Nanobody mutations against a chemotaxis-specific methylesterase

Target, from Pseudomonadota: MSKIRVLSVDDSALMRQIMTEIINSHSDMEMVATAPDPLVARDLIKKYNPDVLTLDVEMRAWTASIFWKN

Starting nanobody (VHH): QVQLVESGGGLVQAGGSLRLACIASGRTSSIFASAWFRQAPGKEREFVAAITSALGTTYYGESVKGRFTISRDNAKNTVYLQMNRLKPEDTAVYFCAARVFISGSRGVVIYKTFWGQGTQVTVSS

Backbone model:
């Protein structure tokens, strides 16, 4: 079975590091990229095509706005 | 929907110990990770320790590894930070944080981080 491929968006570098360690500690998941903001995330989603996107609730509206406009 | 209250801060001499507690209330069953951060005057907020809710895996900042221990008591909805062999450079406001699952649908997981108001720890030489 292939691993679930995760991309996390969080403006805290420390939290991105912690999320990476948490995700990669599970044998059925891997963190393929992290992004500090939705603009970087958009490019990384195109590059890595993740299965799951995790994001802070405050970033949901900003992320949706960027993707809908583009 | 989750409130966090820290306690246990205070003044302690170098070499001493303190135990911080972070009591969570509200939708505590949705907390998937808890952490302690600290901020000294004029510095950026620094990661201290984290613990995951499912497996209880712990993570530590390099400057506190071997001296601090994070733990939890699920029956009390409380996360602890045991701080031993305290140094003056450990002086800071210590913040509890919790990451709470909000919702999930096909390919998107939303979370929110809740923070306590902080408790002061002062280590005198």
């Amino acid at each position: 079975m292939s691993k679930i491929r995760v991309l996390s968006v969080d403006d805290s570098a420390l939290m991105r590091q912690i999320m990476t360690e948490i995700i990669n500690s599970h044998s059925d998941m891997e963190m393929v990229a992290t992004a500090p903001d939705p603009l970087v995330a958009r490019d990384l989603i195109k590059k890595y095509n993740p299965d799951v996107l995790t994001l802070d609730v405050e970033m949901r509206a900003w992320t949706a706005s960027i993707f809908w406009k583009n | 929907q989750v409130q966090l209250v820290e306690s246990g801060g205070g003044l302690v001499q170098a070499g001493g110990s303190l135990r911080l507690a972070c009591i969570a209330s509200g939708r505590t069953s949705s907390i998937f990770a808890s952490a302690w951060f600290r901020q000294a005057p004029g510095k950026e907020r620094e990661f201290v320790a984290a613990i995951t809710s499912a497996l209880g895996t712990t993570y530590y900042g390099e400057s506190v590894k071997g001296r601090f221990t994070i733990s939890r008591d699920n029956a009390k909805n409380t996360v602890y930070l045991q701080m031993n062999r305290l140094k003056p450079e450990d002086t800071a406001v210590y913040f509890c944080a919790a990451r709470v699952f909000i919702s999930g649908s096909r390919g998107v997981v939303i979370y929110k981080t809740f923070w306590g108001q902080g408790t002061q720890v002062t280590v005198s030489s």

The site spans the target's helical stretch from Leu14 to Ser25, strand residues Val9, Asp10 and Val52 to Asp56, and nearby positions including Val57 and Arg60. Both chains are numbered sequentially, without an antibody scheme. All structures and binding effects are computed and remain untested by experiment. Each mutant is made from the template, the best design so far.

1. S30H, L55N and G107H change a residue in each CDR of the starting nanobody, which has no reliable pose and so no assignable contacts. The variant is predicted to bind about as strongly. Its placement is just as uncertain, and the template stays.

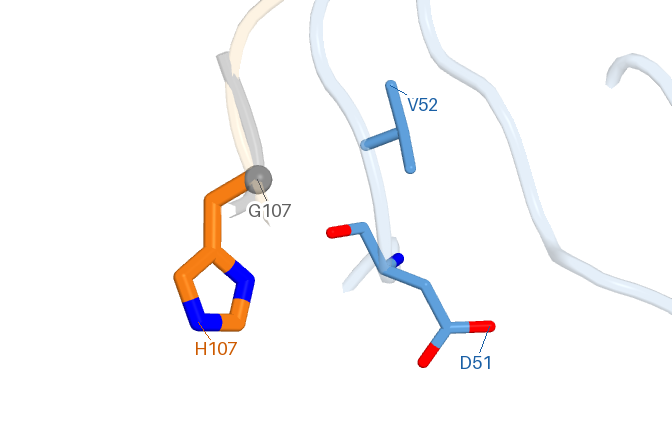
G107H near target Asp51 and Val52, with the old side chain gray, the new one orange and target residues blue. Dashes in these pictures mark polar contacts in a single prediction; the discussion ignores those that don't recur across predictions.

2. Y59Q in CDR2 and I110V in CDR3 shrink residues whose partners are still unknown. The template is predicted to remain the better binder. The mutant also lacks a dependable pose, so contacts offer no explanation.

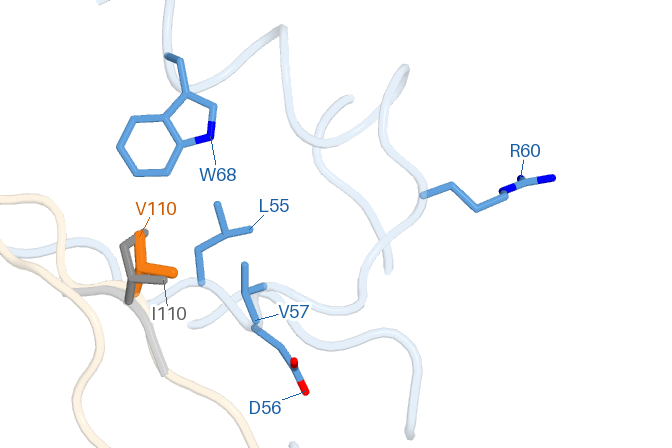
I110V with target Leu55, Val57 and Arg60.

3. T52S removes a methyl group in CDR2 and I110L moves a branch in CDR3, again with no known contacts. The modelled interface becomes stronger, and both mutations are kept. A pose emerges, with Ser52 against target Ile22 and Leu110 against target Leu55. Leucine may fit that nonpolar neighbor better, but neither mutation is tested alone.

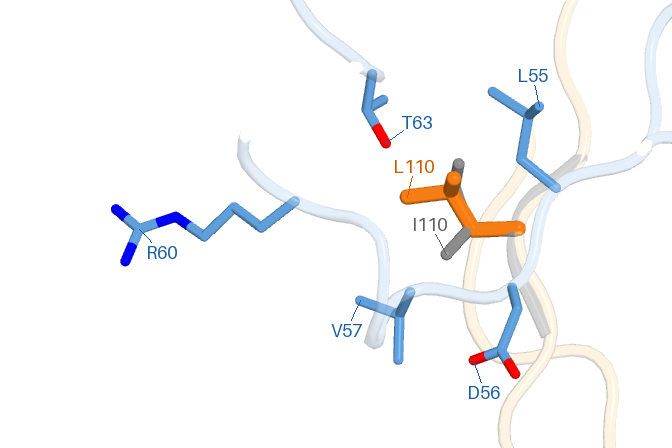
I110L with target Leu55, Val57, Arg60 and Thr63.

4. S52W, R99I and G107A come together. Ser52 rests on target Ile22; in CDR3, Arg99 forms a salt bridge with target Asp10 and touches target Met15, while Gly107 pairs backbones with target Leu53. The variant is predicted to bind less strongly. The pose becomes unreliable, perhaps because tryptophan crowds the helix.

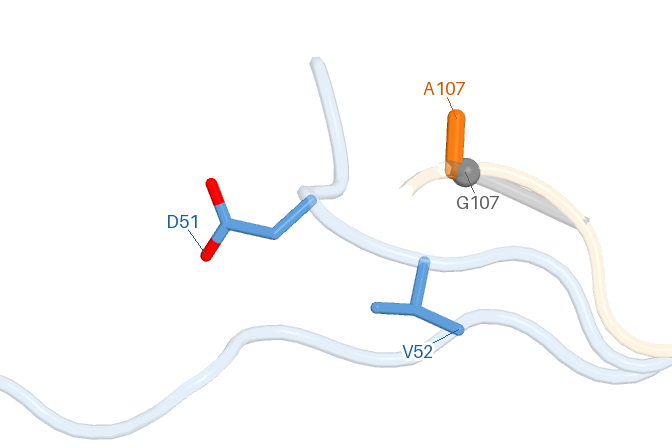
G107A near target Asp51 and Val52.

5. L55W, I102K and S105F replace CDR2 Leu55, which touches target Ser25, and CDR3 Ile102 and Ser105, the first lying on target Val57 and the second lacking a steady partner. The template is expected to bind better. No clear pose survives; added bulk or a charge beside valine could be responsible.

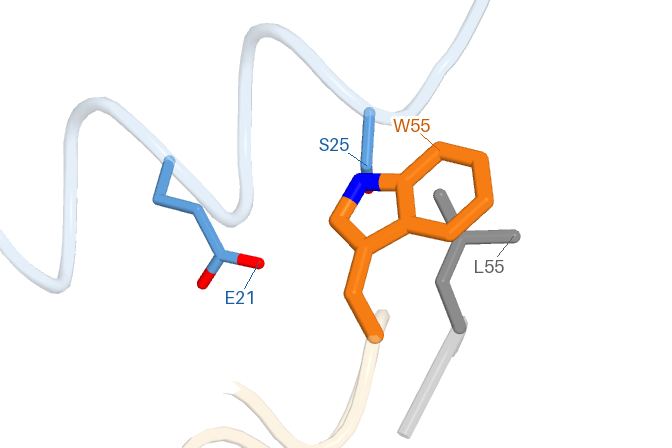
L55W with target Glu21 and Ser25.

6. Y59V and V108M alter Tyr59, which lies on target Ile18 and Glu21, and CDR3 Val108, which grazes target Leu53 and Leu55. The computed interface weakens. The mutant cannot be placed reliably, possibly because valine covers less of the helix than the aromatic ring does.

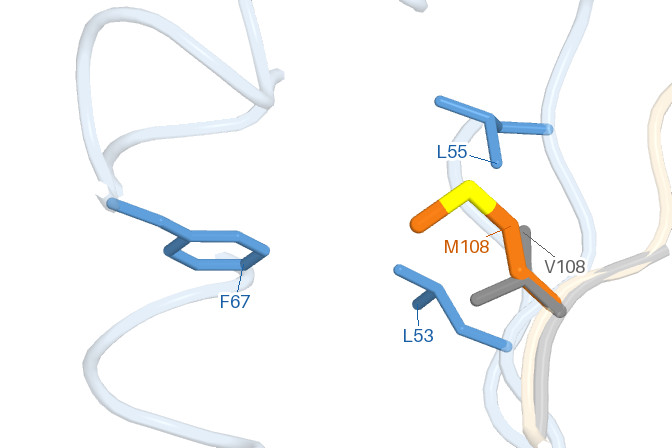
V108M with target Leu53, Leu55 and Phe67.

7. A54V, R99Y and G107H change CDR2 Ala54, which brushes target His26, along with Arg99, still at target Asp10 and Met15, and Gly107, paired with target Leu53. The variant is predicted to bind far more strongly and becomes the template. Val54 packs against target Ile22, and Tyr99 keeps the Met15 contact without the salt bridge. His107 retains the pairing and adds a hydrogen bond to the backbone of target Asp51. Binder Phe32, Leu55 and Tyr59 gain helix contacts too. Broader packing plausibly helps, and credit cannot be divided: G107H brought no evident gain in mutant 1's different setting.

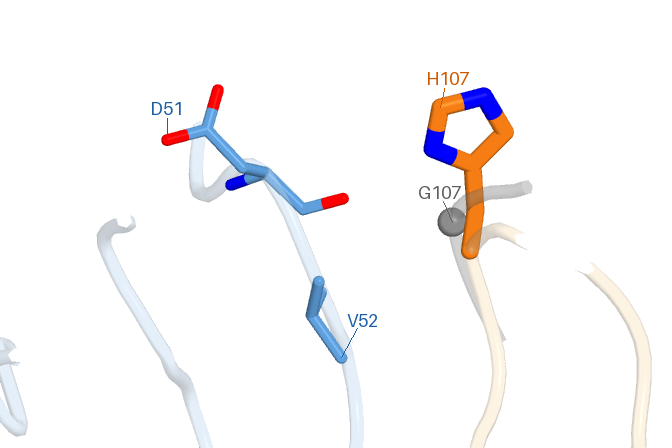
G107H beside target Asp51 and Val52.

8. Y59R, L110I and Y111F are combined. Tyr59 covers target Leu14, Gln17 and Ile18 and hydrogen-bonds to target Glu21. Leu110 packs against target Leu55, Val57 and Arg60. CDR3 Tyr111 hydrogen-bonds to target Asp10, touches target Met19, Leu55 and Asp56, and pairs backbones with target Leu55 and Val57. The template is predicted to be much the better binder. The pose shifts: Arg59 forms a salt bridge with Glu21 but leaves its other partners, and binder Phe32 loses target Met15 and Met19. Ile110 keeps its neighbors, while Phe111 lacks the hydroxyl for Asp10. The new charge pair apparently cannot offset these losses.

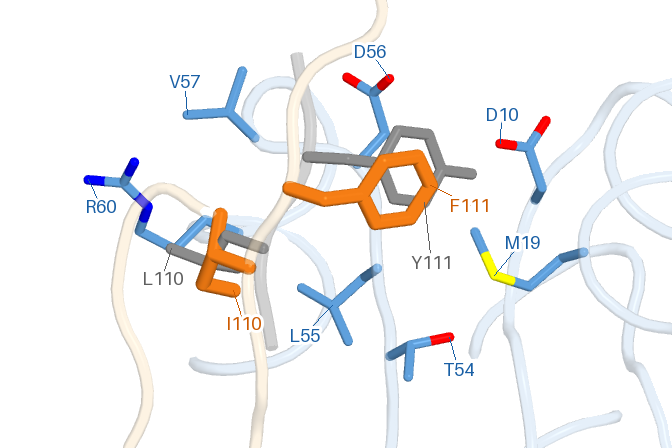
Y111F and L110I with target Asp10, Met19, Leu55, Val57 and Arg60.

9. I102V and G104S change CDR3 at Ile102, which touches target Val57, and Gly104, which has no lasting contact. The modelled interface becomes stronger, and both are carried forward. Neither new residue holds a steady contact, but Tyr111 now reaches target Met15. The benefit may be indirect, through loop shape.

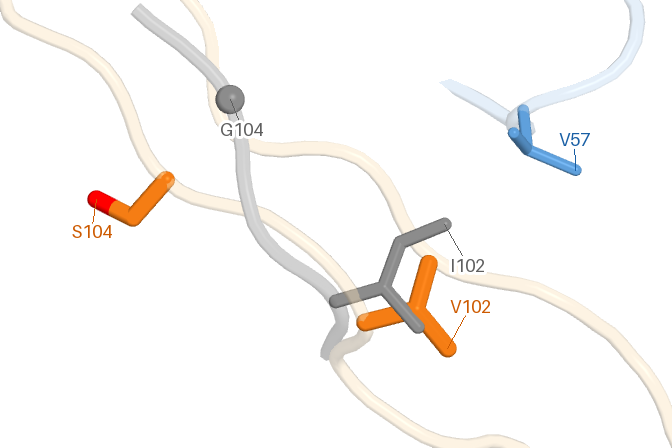
I102V and G104S with target Val57.

10. Y111L and T113L replace Tyr111, with its bond to target Asp10 and broad packing, and CDR3 Thr113, which skims target Asp56. The variant is expected to bind far less strongly. Leu111 keeps the backbone pairing but packs only against target Met19, and Leu113 finds no steady partner. Pairing alone seems insufficient without the ring and its hydroxyl.

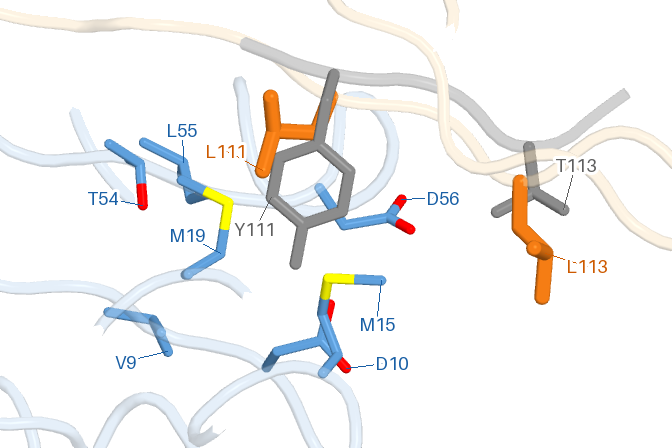
Y111L and T113L with target Asp10, Met15, Met19 and Asp56.

11. F32G, S52D and L110I alter CDR1 Phe32, which covers target Met15, Met19 and Ile22; Ser52, now without a steady partner; and Leu110, on target Leu55, Val57 and Arg60. The template is expected to bind far better. Gly32 only grazes Ile22, Asp52 brings a charge against that same nonpolar residue, and Ile110 retains its contacts. Stripping the ring from this hydrophobic patch is a likely cost.

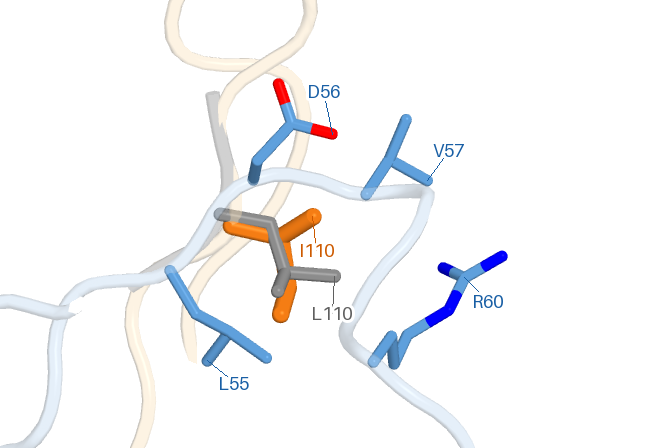
L110I with target Leu55, Val57 and Arg60.

12. S52A, V102A and L110F change Ser52 and Val102, neither in steady contact, and Leu110, still on target Leu55, Val57 and Arg60. The predicted interface is weaker. Ala52 brushes target Ile18 and Glu21, Ala102 stays free, and Phe110 adds target Thr63. These extra contacts leave the decline unexplained.

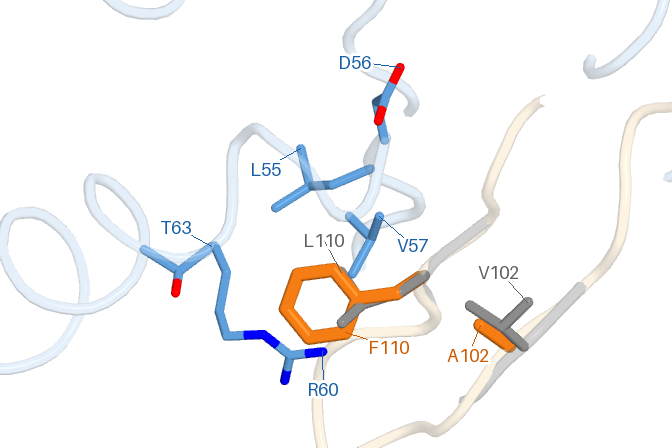
L110F and V102A with target Leu55, Val57, Arg60 and Thr63.

13. A33F and Y111E replace CDR1 Ala33, which touches target Ile18, and Tyr111, bonded to target Asp10 beside the target's methionines. The variant is predicted to bind much less strongly. Phe33 spreads onto target Met15 and Ile22, while binder Phe32 and Tyr59 lose some helix contacts. Glu111 keeps the backbone pairing but loses the methionines and puts a negative charge near Asp10, suggesting repulsion on top of lost packing.

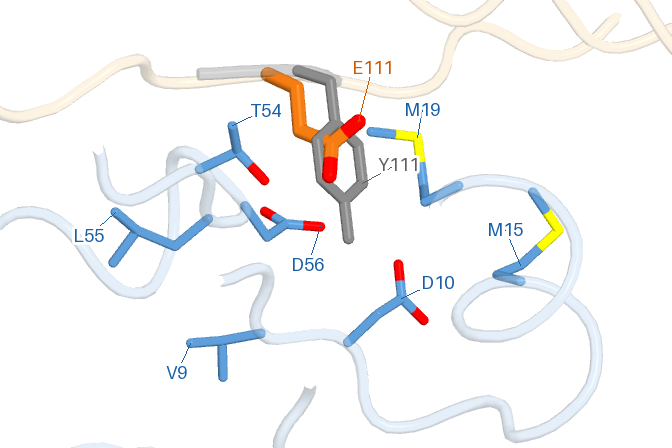
Y111E with target Asp10, Met15, Met19 and Leu55.

14. T57G, F101L and V102Y alter CDR2 Thr57, hydrogen-bonded to target Glu21; CDR3 Phe101, on target Met19; and the unengaged Val102. The template is predicted to remain far ahead as a binder. Tyr102 reaches target Val57, but Gly57 and Leu101 hold no steady contacts, and Tyr111 also loses Met19. Uncovering that methionine and losing the hydrogen bond may both matter.

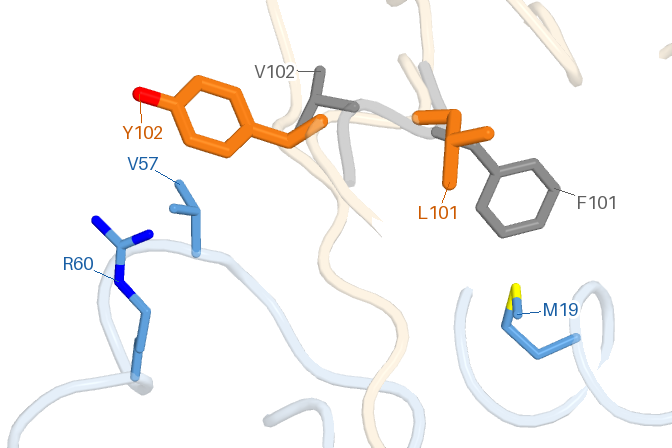
V102Y and F101L with target Met19, Val57 and Arg60.

15. S103D, K112E and T113R change charges in CDR3, where Ser103 has no steady partner, Lys112 touches target Val57 and Thr113 skims target Asp56. The computed interface strengthens, and all are kept. Asp103 forms a salt bridge with target Arg60, Glu112 stays on Val57, and binder Val102 joins it there. Arg113 makes no lasting contact. The salt bridge is a plausible cause, though not isolated.

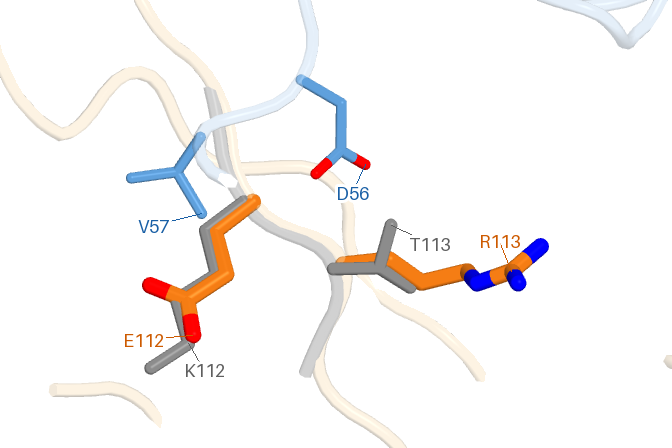
K112E and T113R with target Asp56 and Val57.

16. F32Y and L55V modify Phe32, on target Met15, Met19 and Ile22, and binder Leu55, on target Glu21 and Ser25. The variant is expected to bind less strongly. Tyr32 keeps the same partners and Tyr111 gains a hydrogen bond to the backbone of target Val9, but Val55 no longer reaches Ser25. The shorter side chain, or a hydroxyl in a nonpolar patch, could explain the loss.

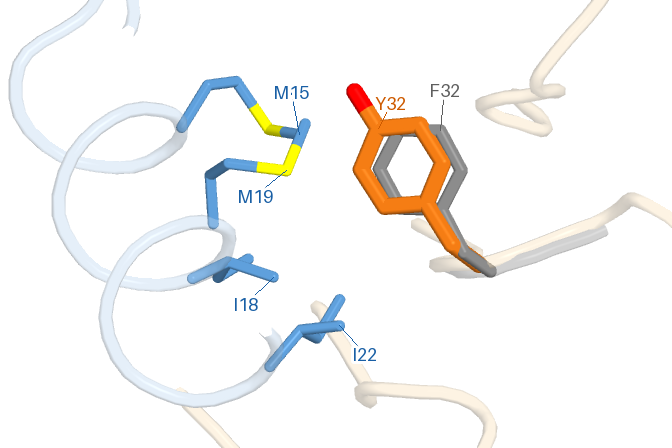
F32Y with target Met15, Ile18, Met19 and Ile22.

17. H107M and L110I replace His107, which bonds to the backbones of target Asp51 and Leu53 and touches target Trp68, and Leu110, on target Leu55, Val57 and Arg60. The template is expected to bind far better. Met107 keeps the Leu53 pairing and packs against target Phe67, but loses Asp51 and Trp68, while Ile110 loses Arg60. Methionine's inability to donate a side-chain hydrogen bond may contribute.

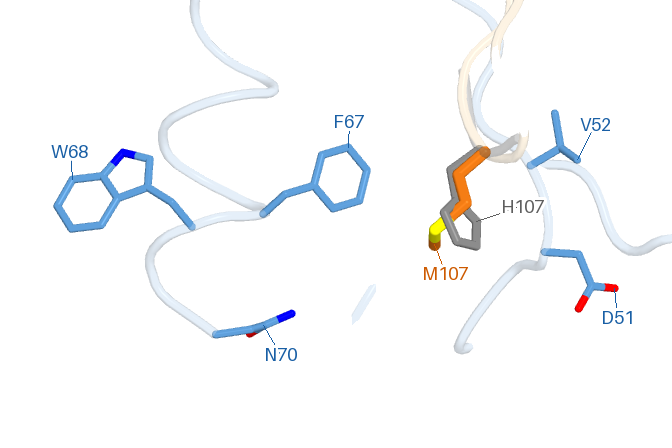
H107M with target Asp51, Phe67 and Trp68.

The best design is mutant 15, predicted to bind far better than the start through a confidently modelled interface. It carries T52S, A54V, R99Y, I102V, S103D, G104S, G107H, I110L, K112E and T113R.

Final sequence: QVQLVESGGGLVQAGGSLRLACIASGRTSSIFASAWFRQAPGKEREFVAAISSVLGTTYYGESVKGRFTISRDNAKNTVYLQMNRLKPEDTAVYFCAAYVFVDSSRHVVLYERFWGQGTQVTVSS

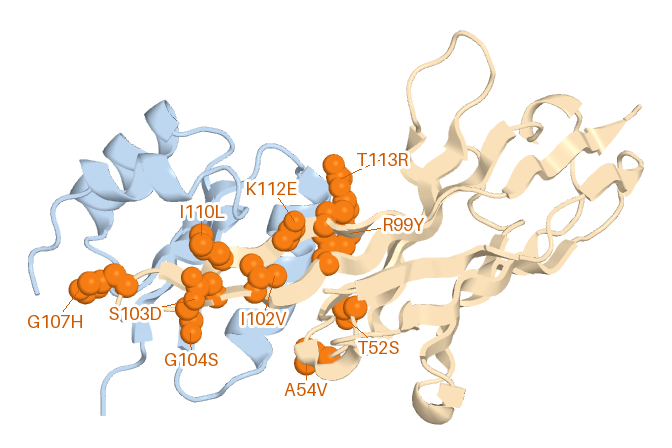
The final complex, with the target pale blue, the binder pale orange and side chains that differ from the start as orange spheres.

The predictions favor a binder that extends the target's strand while covering its helix. Binder residues 107, 109 and 111 pair backbones with target Leu53, Leu55 and Val57. Position 111 favors tyrosine, whose ring meets target Met15 and Met19 and whose hydroxyl reaches target Asp10. Histidine suits 107, leucine suits 110, and an acid at 103 complements target Arg60.

Over the helix, the models favor aromatic side chains at binder positions 32, 59, 99 and 101, aliphatic ones at 54 and 55, and hydroxyls at 52, 57 and 59 for target Glu21. They disfavor removing the rings, placing an acid near target Asp10, and tryptophan at 52 or 55. Every mutant that restores Ile110 is also predicted to bind far worse. Since mutations always come in groups, each of these preferences is an inference.